# Nanobody mutations against an SseB N-terminal domain protein from Myxococcus

An exposed strand edge poses an awkward chemical problem: its backbone is already well served by water, so a binder must replace those hydrogen bonds while fitting side chains to the surface on either side. On this target, an SseB protein N-terminal domain-containing protein from Myxococcus, that surface mixes prolines, glycines and aromatic rings with charges of both signs.

The target sequence is: MSGDAPKKEAAETIVDRLKRVESVLPPEGQAYHVLEAQNDAGERAGLWMTGPKGGIPVFQSREAATEALRFVPSPQALGYDAAAVRWAVHSLSSDEFRNLFLNPGLTLFVVHSMNDSGIEAQPL

The starting nanobody is: QLQLVESGGGLVQAGGSMRLSCAASGTVVIDEMGWHRQAPGKQRELVAKISGDSTDYDDSVKGRFTISRDNTKNTVYLQMNSLKVEDTAVYYCAALIQDGSMQFYWGQGTQVTVSS

This is the structural model for those sequences.
Amino acid sequence: MSGDAPKKEAAETIVDRLKRVESVLPPEGQAYHVLEAQNDAGERAGLWMTGPKGGIPVFQSREAATEALRFVPSPQALGYDAAAVRWAVHSLSSDEFRNLFLNPGLTLFVVHSMNDSGIEAQPL
Amino acid sequence: QLQLVESGGGLVQAGGSMRLSCAASGTVVIDEMGWHRQAPGKQRELVAKISGDSTDYDDSVKGRFTISRDNTKNTVYLQMNSLKVEDTAVYYCAALIQDGSMQFYWGQGTQVTVSS
């Protein structure tokens, strides 16, 4: 009864996400950017950089995403398929954004801070 | 703001052993800790990581390096045995916190130099 134990945050359902997806879209003419794996031929592998709890960092500019490439381990170092050999910046289309946002197993985190000591991001 | 402090680096002869330590500031729960390294002219690469009871290693260090963690101290260790000249690099401690936000931190690094 007391609030002594911390409450576990409830997972957002697909219905919850449908209610707010339009309000979290980037403004017209803008996009969120992600790190996407590529194979040796430079072809998109369709694999986004994802943390252990399904968190996908998204960047508010291509420049920020590009800078992050200097700090992140390779896809192979993170245990991705051997065909995934490097990260590249990918600007999400509105459809791609909606597909990722509406997946209840994933959470998009907007990167707000990045420097030599780390990256901090908040959920959409 | 989490701070990570590496220690234990230095000069060692090939075939030797070395233990790195990394302490995280504060009492925050850290979901994953690990070690990355960067040799001159190369990109930073993951060496080992530990999340709960799960460990993962780069193929080049399997069987030689062991990662372990003291959760009561938010400290991670890297035991490096059978060291090779190719292991020469700056070693960086890294931590992931996912507590409603997503936060990645890494330390300033500690030099490991393996001489033949």

All structures and binding outcomes here are computed predictions, with no assay behind them. Numbering runs sequentially along each chain and follows no antibody scheme.

In the starting model, binder M102, F104 and W106 pair their backbones with target A121, I119 and S117. Binder D31, L96 and Q98 meet the target loop at P52 and K53, while binder Q103 and Y105 lie against target E120. This is the first working design, and each variant is built on, and compared with, whichever design is best so far.

## Design 1: E32R and F104L

Looking at E32R with F104L, the predicted verdict is strongly unfavorable. In the working design, CDR1 residue E32 grazes target P52, and CDR3 residue F104 pairs its backbone with target I119. The variant has no reliable pose, so the charge reversal and the lost ring are both suspects.

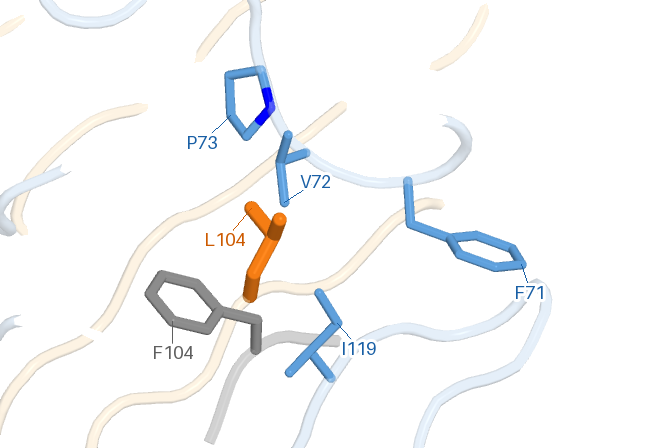
F104L is shown near target F71, V72, P73 and I119, with the old side chain gray, the new one orange and target residues blue. Throughout, dashed lines are the polar contacts of just the one model drawn; the description keeps to bonds found in a majority of the models.

## Design 2: E32Y and F104Q

Swap in E32Y and F104Q, and the nanobody ends up a much weaker predicted binder. It cannot be placed with confidence. Glutamine could in principle keep the backbone bond to target I119, which suggests that side-chain character matters at one or both positions.

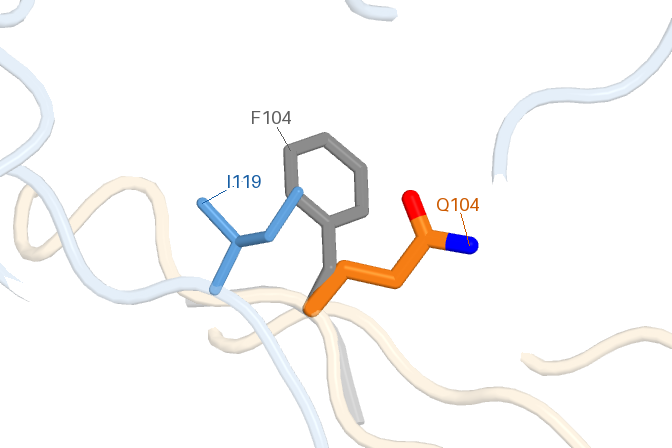
F104Q is shown beside target I119, with the variant laid onto the working design's pose.

## Design 3: E32P

E32P greatly weakens predicted binding to the target. No dependable pose emerges, and losing a light touch on target P52 hardly explains that. Proline removes a backbone NH and restricts the chain, so it may distort the end of CDR1, although the missing carboxylate could also matter.

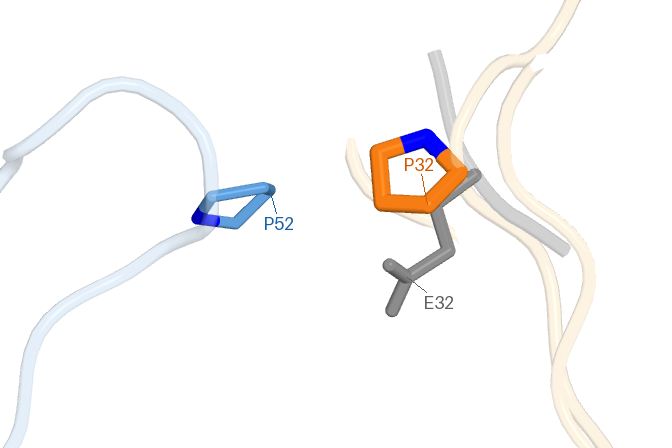
E32P is shown beside target P52, superimposed on the working design's pose.

## Design 4: K49R and S101Y

With K49R and S101Y, this binder is predicted to hold the target more loosely. Beforehand, K49 in CDR2 just reaches target L78, and S101 in CDR3 skims target F109 and A121 through P123. Either larger side chain might crowd the rim, but the pose is too uncertain to tell. The starting sequence remains the working design.

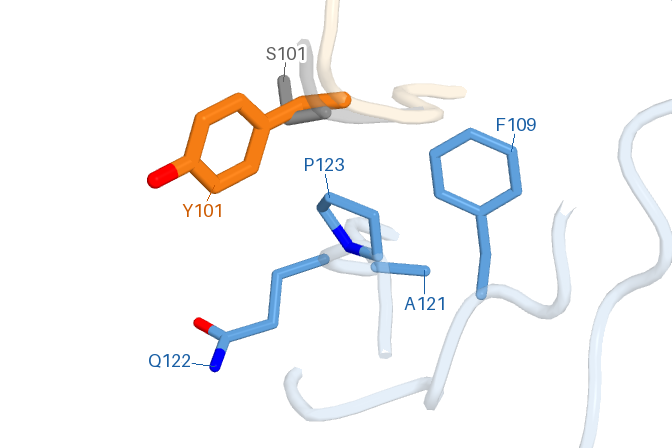
S101Y is shown with target F109, A121, Q122 and P123.

## Design 5: Q98D and Q103K

In the Q98D and Q103K variant, the modelled interaction is strengthened. Binder residue 98 still rests against target K53 but trades a backbone hydrogen bond for a salt bridge. Binder K103 lies against target E120 as the glutamine did, bringing a complementary charge without forming a salt bridge. Either charge match could account for the gain, and both mutations are carried forward.

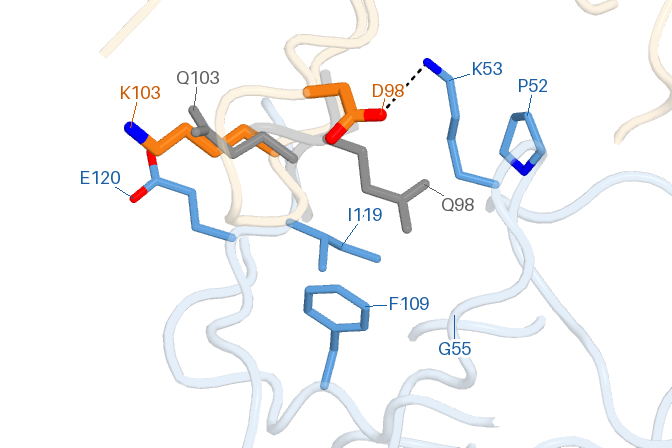
Q98D and Q103K are shown with target P52, K53, G55, F109, I119 and E120.

## Design 6: K103M and Y105V

Carrying K103M and Y105V, the binder is expected to be far weaker than the working design. Both original side chains lean on target E120, and the tyrosine hydrogen-bonds to it. There is no trustworthy new pose, but two nonpolar replacements would plausibly leave that carboxylate short of partners.

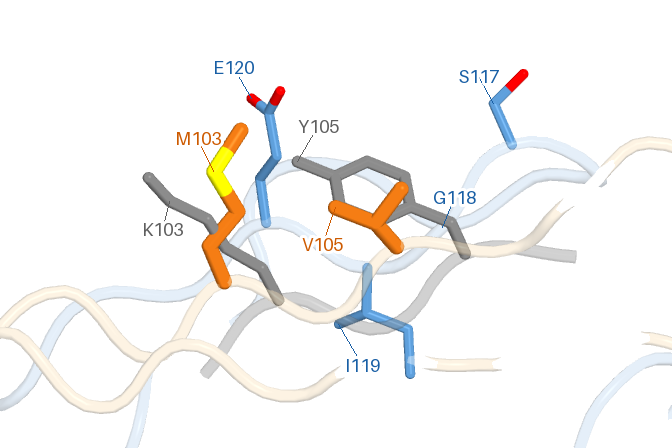
Y105V and K103M are shown along target S117, G118, I119 and E120.

## Design 7: G100A, S101Y and F104H

For G100A, S101Y and F104H together, the computed verdict is heavily unfavorable. Binder G100 and S101 originally brush target F109 and P123, just ahead of the stretch where binder F104 pairs with target I119. Reduced flexibility, added bulk or a more polar ring could each be responsible, and the unreliable pose cannot separate them.

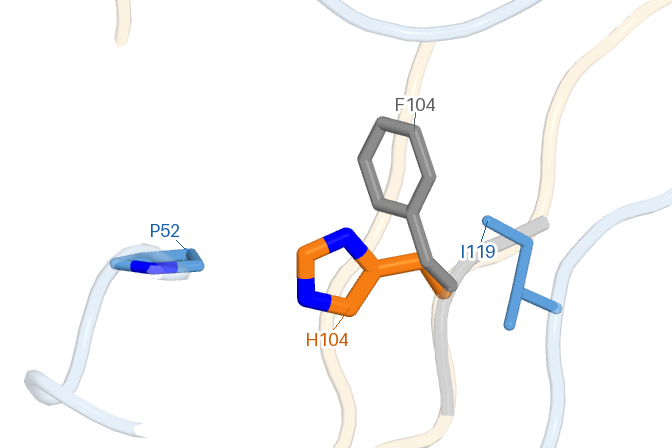
F104H is shown with target P52 and I119.

## Design 8: S101G and Y105L

Put in S101G and Y105L, and the result is a weaker predicted binder. Glycine keeps the serine's glancing contacts. Leucine gives up the hydrogen bond and packing with target E120 and only skims target S117 and G118, while binder R44 loses a backbone bond to target S74. The contacts point toward the missing tyrosine, though a floppier loop may contribute.

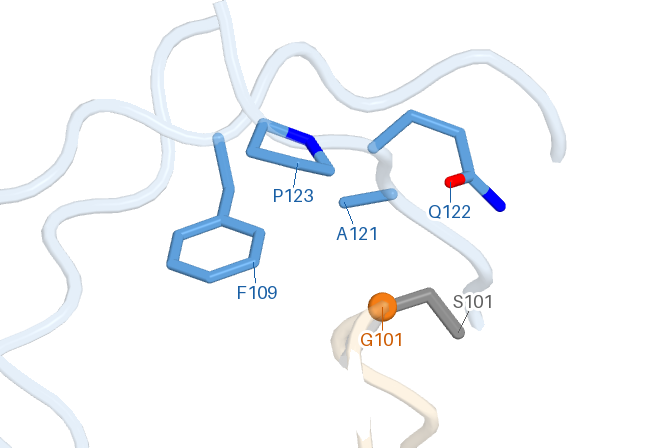
S101G is shown near target F109, A121, Q122 and P123.

## Design 9: D56Y and L96F

D56Y with L96F strengthens predicted binding. In CDR3, leucine touched target P52 alone, whereas phenylalanine covers both P52 and K53. An aromatic face suits a proline ring and the methylenes of a lysine. In CDR2, residue 56 goes from no stable contact to grazing target A77. The phenylalanine looks the likelier contributor, though this pair cannot establish it. Both mutations join the working design, despite the loss of binder R44's backbone bond to target S74.

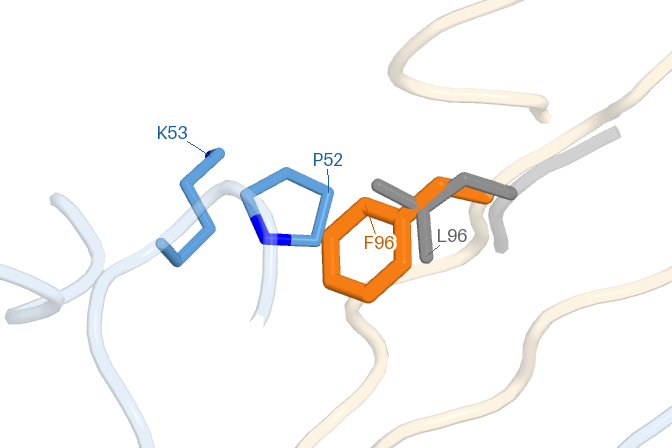
L96F is shown with target P52 and K53.

## Design 10: Y56T, D98Q and M102W

With Y56T, D98Q and M102W, the binder is modelled as gripping the target more tightly. Binder T56 makes no lasting contact. The restored Q98 exchanges the salt bridge with target K53 for a backbone hydrogen bond and also reaches target F109.

Binder W102 keeps methionine's contacts with target G55, P57 and F109 and its backbone pairing. It adds packing against target M49, I119 and A121, plus a hydrogen bond to the G55 backbone. That looks persuasive, but the gain belongs to the three mutations as a set, and all are kept.

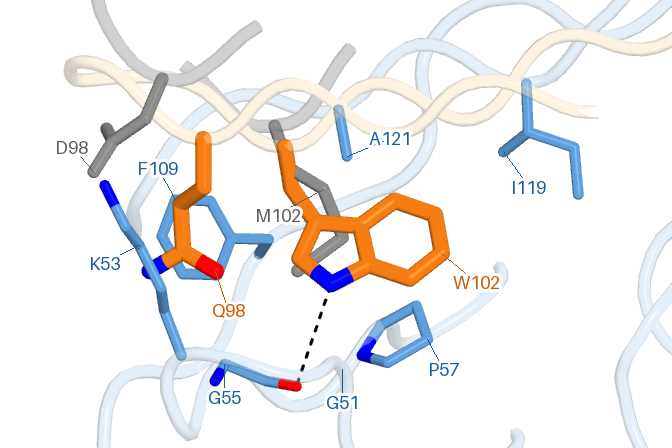
M102W and D98Q are shown among target G51, K53, G55, P57, F109, I119 and A121.

## Design 11: D31E and K103T

In the D31E and K103T variant, the predicted interaction is severely weakened. Binder D31 had formed a salt bridge with target K53, and binder K103 had rested on target E120. Glutamate keeps the charge but lengthens the reach, while threonine loses both charge and length. Without a credible pose, neither can be singled out.

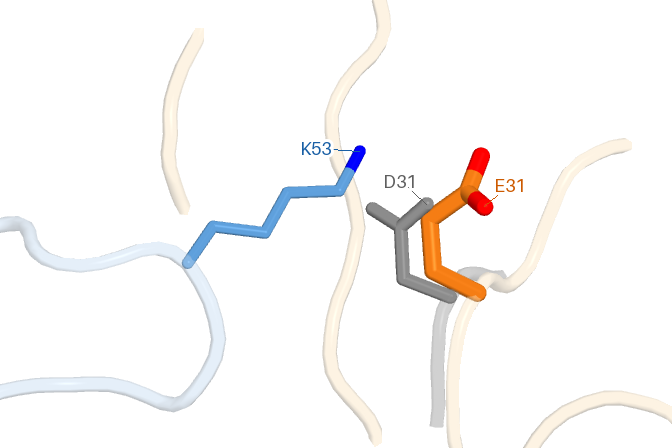
D31E is shown beside target K53, with the variant overlaid on the working design's pose.

## Design 12: D99Y

Carrying D99Y, the nanobody is expected to bind much more weakly. The contacts do not explain this, since binder D99 has no persistent partner on the target and the variant's pose is uncertain. The aspartate may support the shape of CDR3 or contribute through longer-range electrostatics.

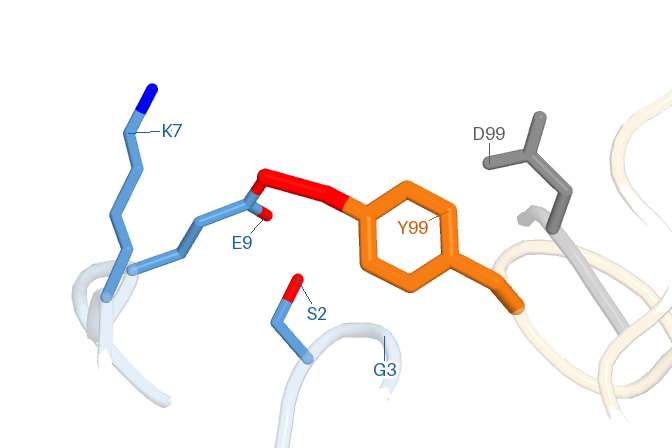
D99Y is shown with target S2, G3, K7 and E9.

## Design 13: Q98L and K103R

Looking at Q98L with K103R, the predicted verdict is very unfavorable. Leucine still meets target K53 and F109 but lacks the backbone hydrogen bond to K53, and arginine stays against target E120. Farther off, binder H36 leaves target P73, and binder W106 loses its packing and hydrogen bond with target D116. This suggests that the mutations disturb how the framework sits.

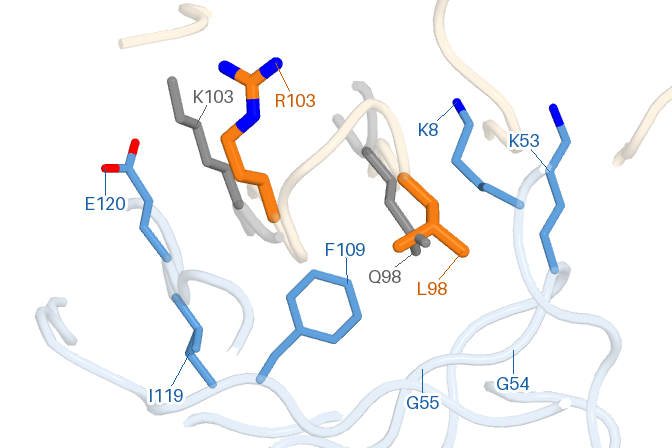
Q98L and K103R are shown with target residues including K53, F109, I119 and E120.

## Design 14: W102L

Swap in W102L, and predicted binding ends up about level with the working design. Leucine retains the contacts with target G55, P57 and F109 and the backbone pairing with target A121. The indole's extra contacts disappear, while binder Q98 picks up a hydrogen bond to the backbone of target G55. The large ring apparently offers little net benefit, but with no gain from leucine, W102 stays.

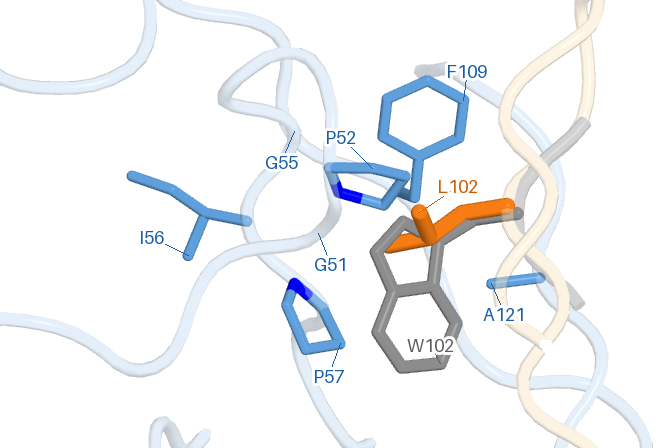
W102L is shown among target G51, P52, G55, I56, P57, F109 and A121.

## Design 15: F96L

F96L weakens computed binding to the target. Both side chains contact target P52 in this comparison, so no lost partner explains the drop. A flat ring probably fits the proline better than a branched chain does, and the working design keeps F96.

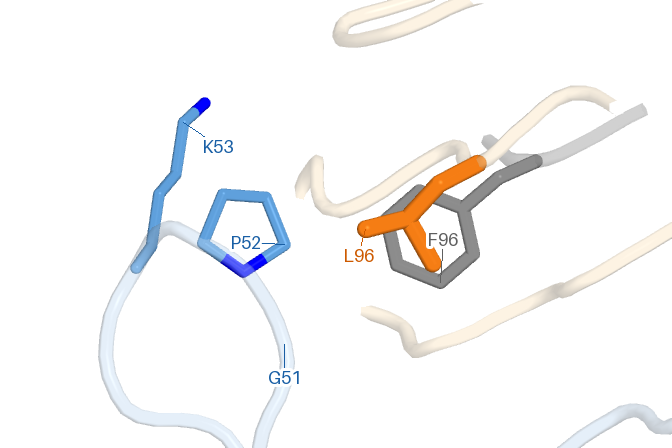
F96L is shown beside target G51, P52 and K53.

## Design 16: W102F, K103N and Y105K

With W102F, K103N and Y105K, the binder is predicted to attach more loosely. Binder F102 covers much of the same patch as tryptophan but loses the hydrogen bond to target G55. Binder N103 stays on target E120, and binder K105 replaces tyrosine's hydrogen bond there with a salt bridge.

Elsewhere, binder K49 and F96 gain contacts with target L78, and binder Q98 bonds to the backbone of target K53. Binder W106, however, loses its hold on target D116 and G118. The new interactions seem not to repay the losses.

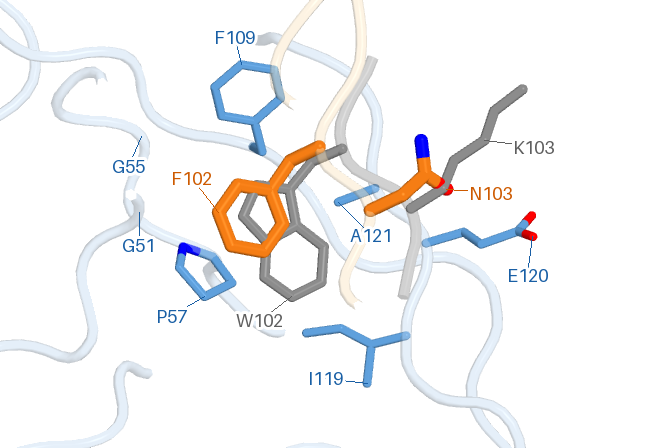
W102F and K103N are shown with target G51, G55, P57, F109, I119, E120 and A121.

## Design 17: W102M

In the W102M variant, the computed interaction is strengthened. Methionine sheds the indole's extra contacts but keeps target G55, P57 and F109 and the backbone pairing with target A121. Binder F104 now also settles against target P52. Since leucine only matched tryptophan, the advantage may lie in a flexible, unbranched chain more than in smaller size. M102 is carried forward, and the gain in design 10 now seems to have come from Y56T, D98Q or both.

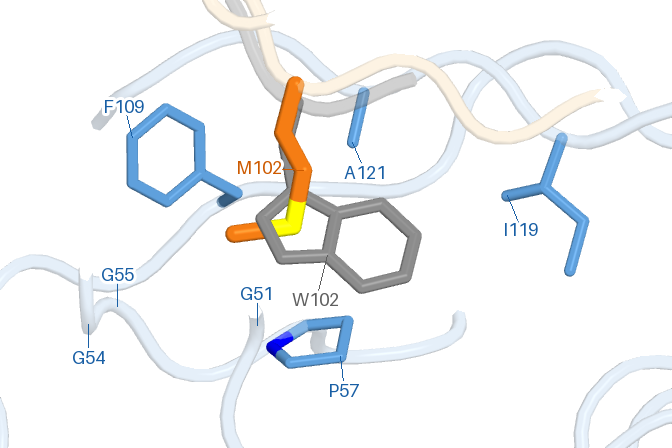
W102M is shown among target G51, G54, G55, P57, F109, I119 and A121.

## Design 18: G100D and K103R

Carrying G100D and K103R, the binder is expected to be far weaker than the working design. Aspartate only skims target F109, Q122 and P123, arginine remains on target E120, and binder Q98 even gains a backbone hydrogen bond to target K53. These contacts do not account for the drop. K103R also appears in design 13, which casts suspicion on it, but the loss of a flexible glycine could equally matter.

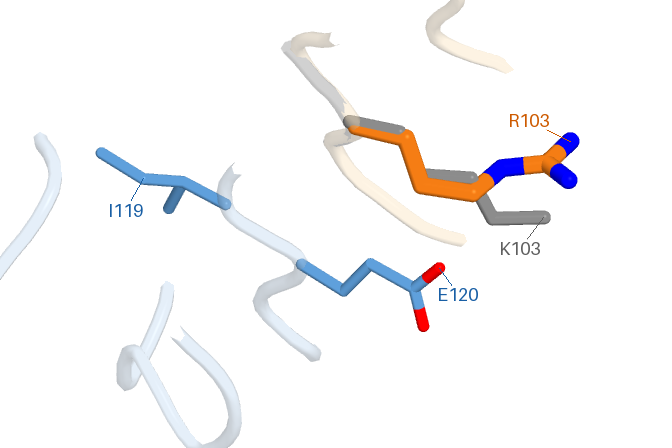
K103R is shown beside target I119 and E120.

## Design 19: F96L in the M102 background

For F96L with methionine now at 102, the predicted verdict is strongly unfavorable. Leucine keeps target P52 but no longer reaches K53. Binder D31 also loses its packing on target K53, and binder E32 and F104 both lose theirs on target P52. The ring appears to organize several side chains around this loop, which may explain why the penalty exceeds that in design 15.

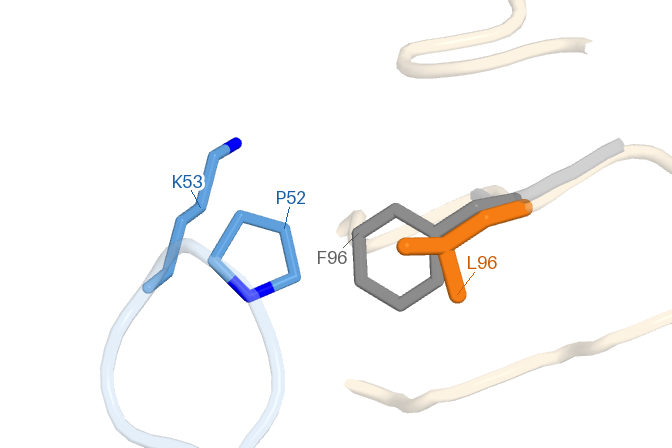
F96L is shown with target P52 and K53.

## The best design and what the target wants

Design 17 is the best overall, with a confidently modelled interface and far better predicted binding than the start. Its net mutations are D56T, L96F and Q103K.

Its sequence is: QLQLVESGGGLVQAGGSMRLSCAASGTVVIDEMGWHRQAPGKQRELVAKISGDSTTYDDSVKGRFTISRDNTKNTVYLQMNSLKVEDTAVYYCAAFIQDGSMKFYWGQGTQVTVSS

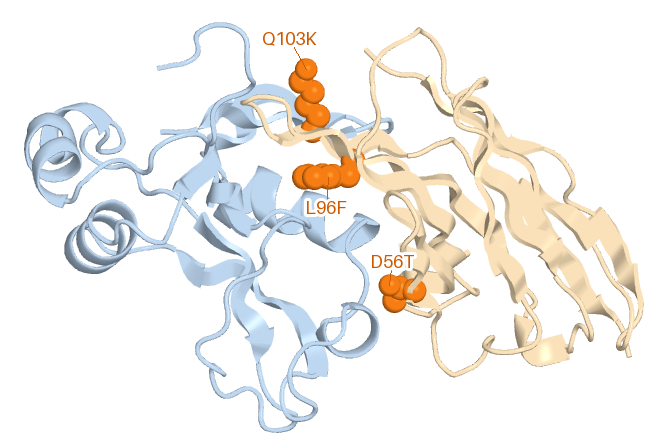
The whole final complex is shown with the target pale blue, the binder pale orange and the side chains that differ from the start as orange spheres.

The predictions favor a binder that pairs the backbones of M102, F104 and W106 with target A121, I119 and S117, while its framework residues H36, R44 and L46 rest on target P73, F71 and A77. Position 102 does best with flexible, hydrophobic methionine, even though tryptophan touches more of the target. Around target P52 and K53, the best-supported choice is phenylalanine over leucine at binder position 96, accompanied by acidic D31 and E32, polar Q98 and aromatic F104. Beside target E120, the favored designs carry lysine at 103 and tyrosine at 105. The preferences at binder positions 31, 98, 103, 104 and 105 rest on combined mutations and are less certain.

In the binder, the predictions argue against proline at 32 and tyrosine at 99 and, more tentatively, against arginine at 103 or larger residues at 100 and 101. They also favor caution with residues that hardly touch the target, since these may help hold the binding loops in shape.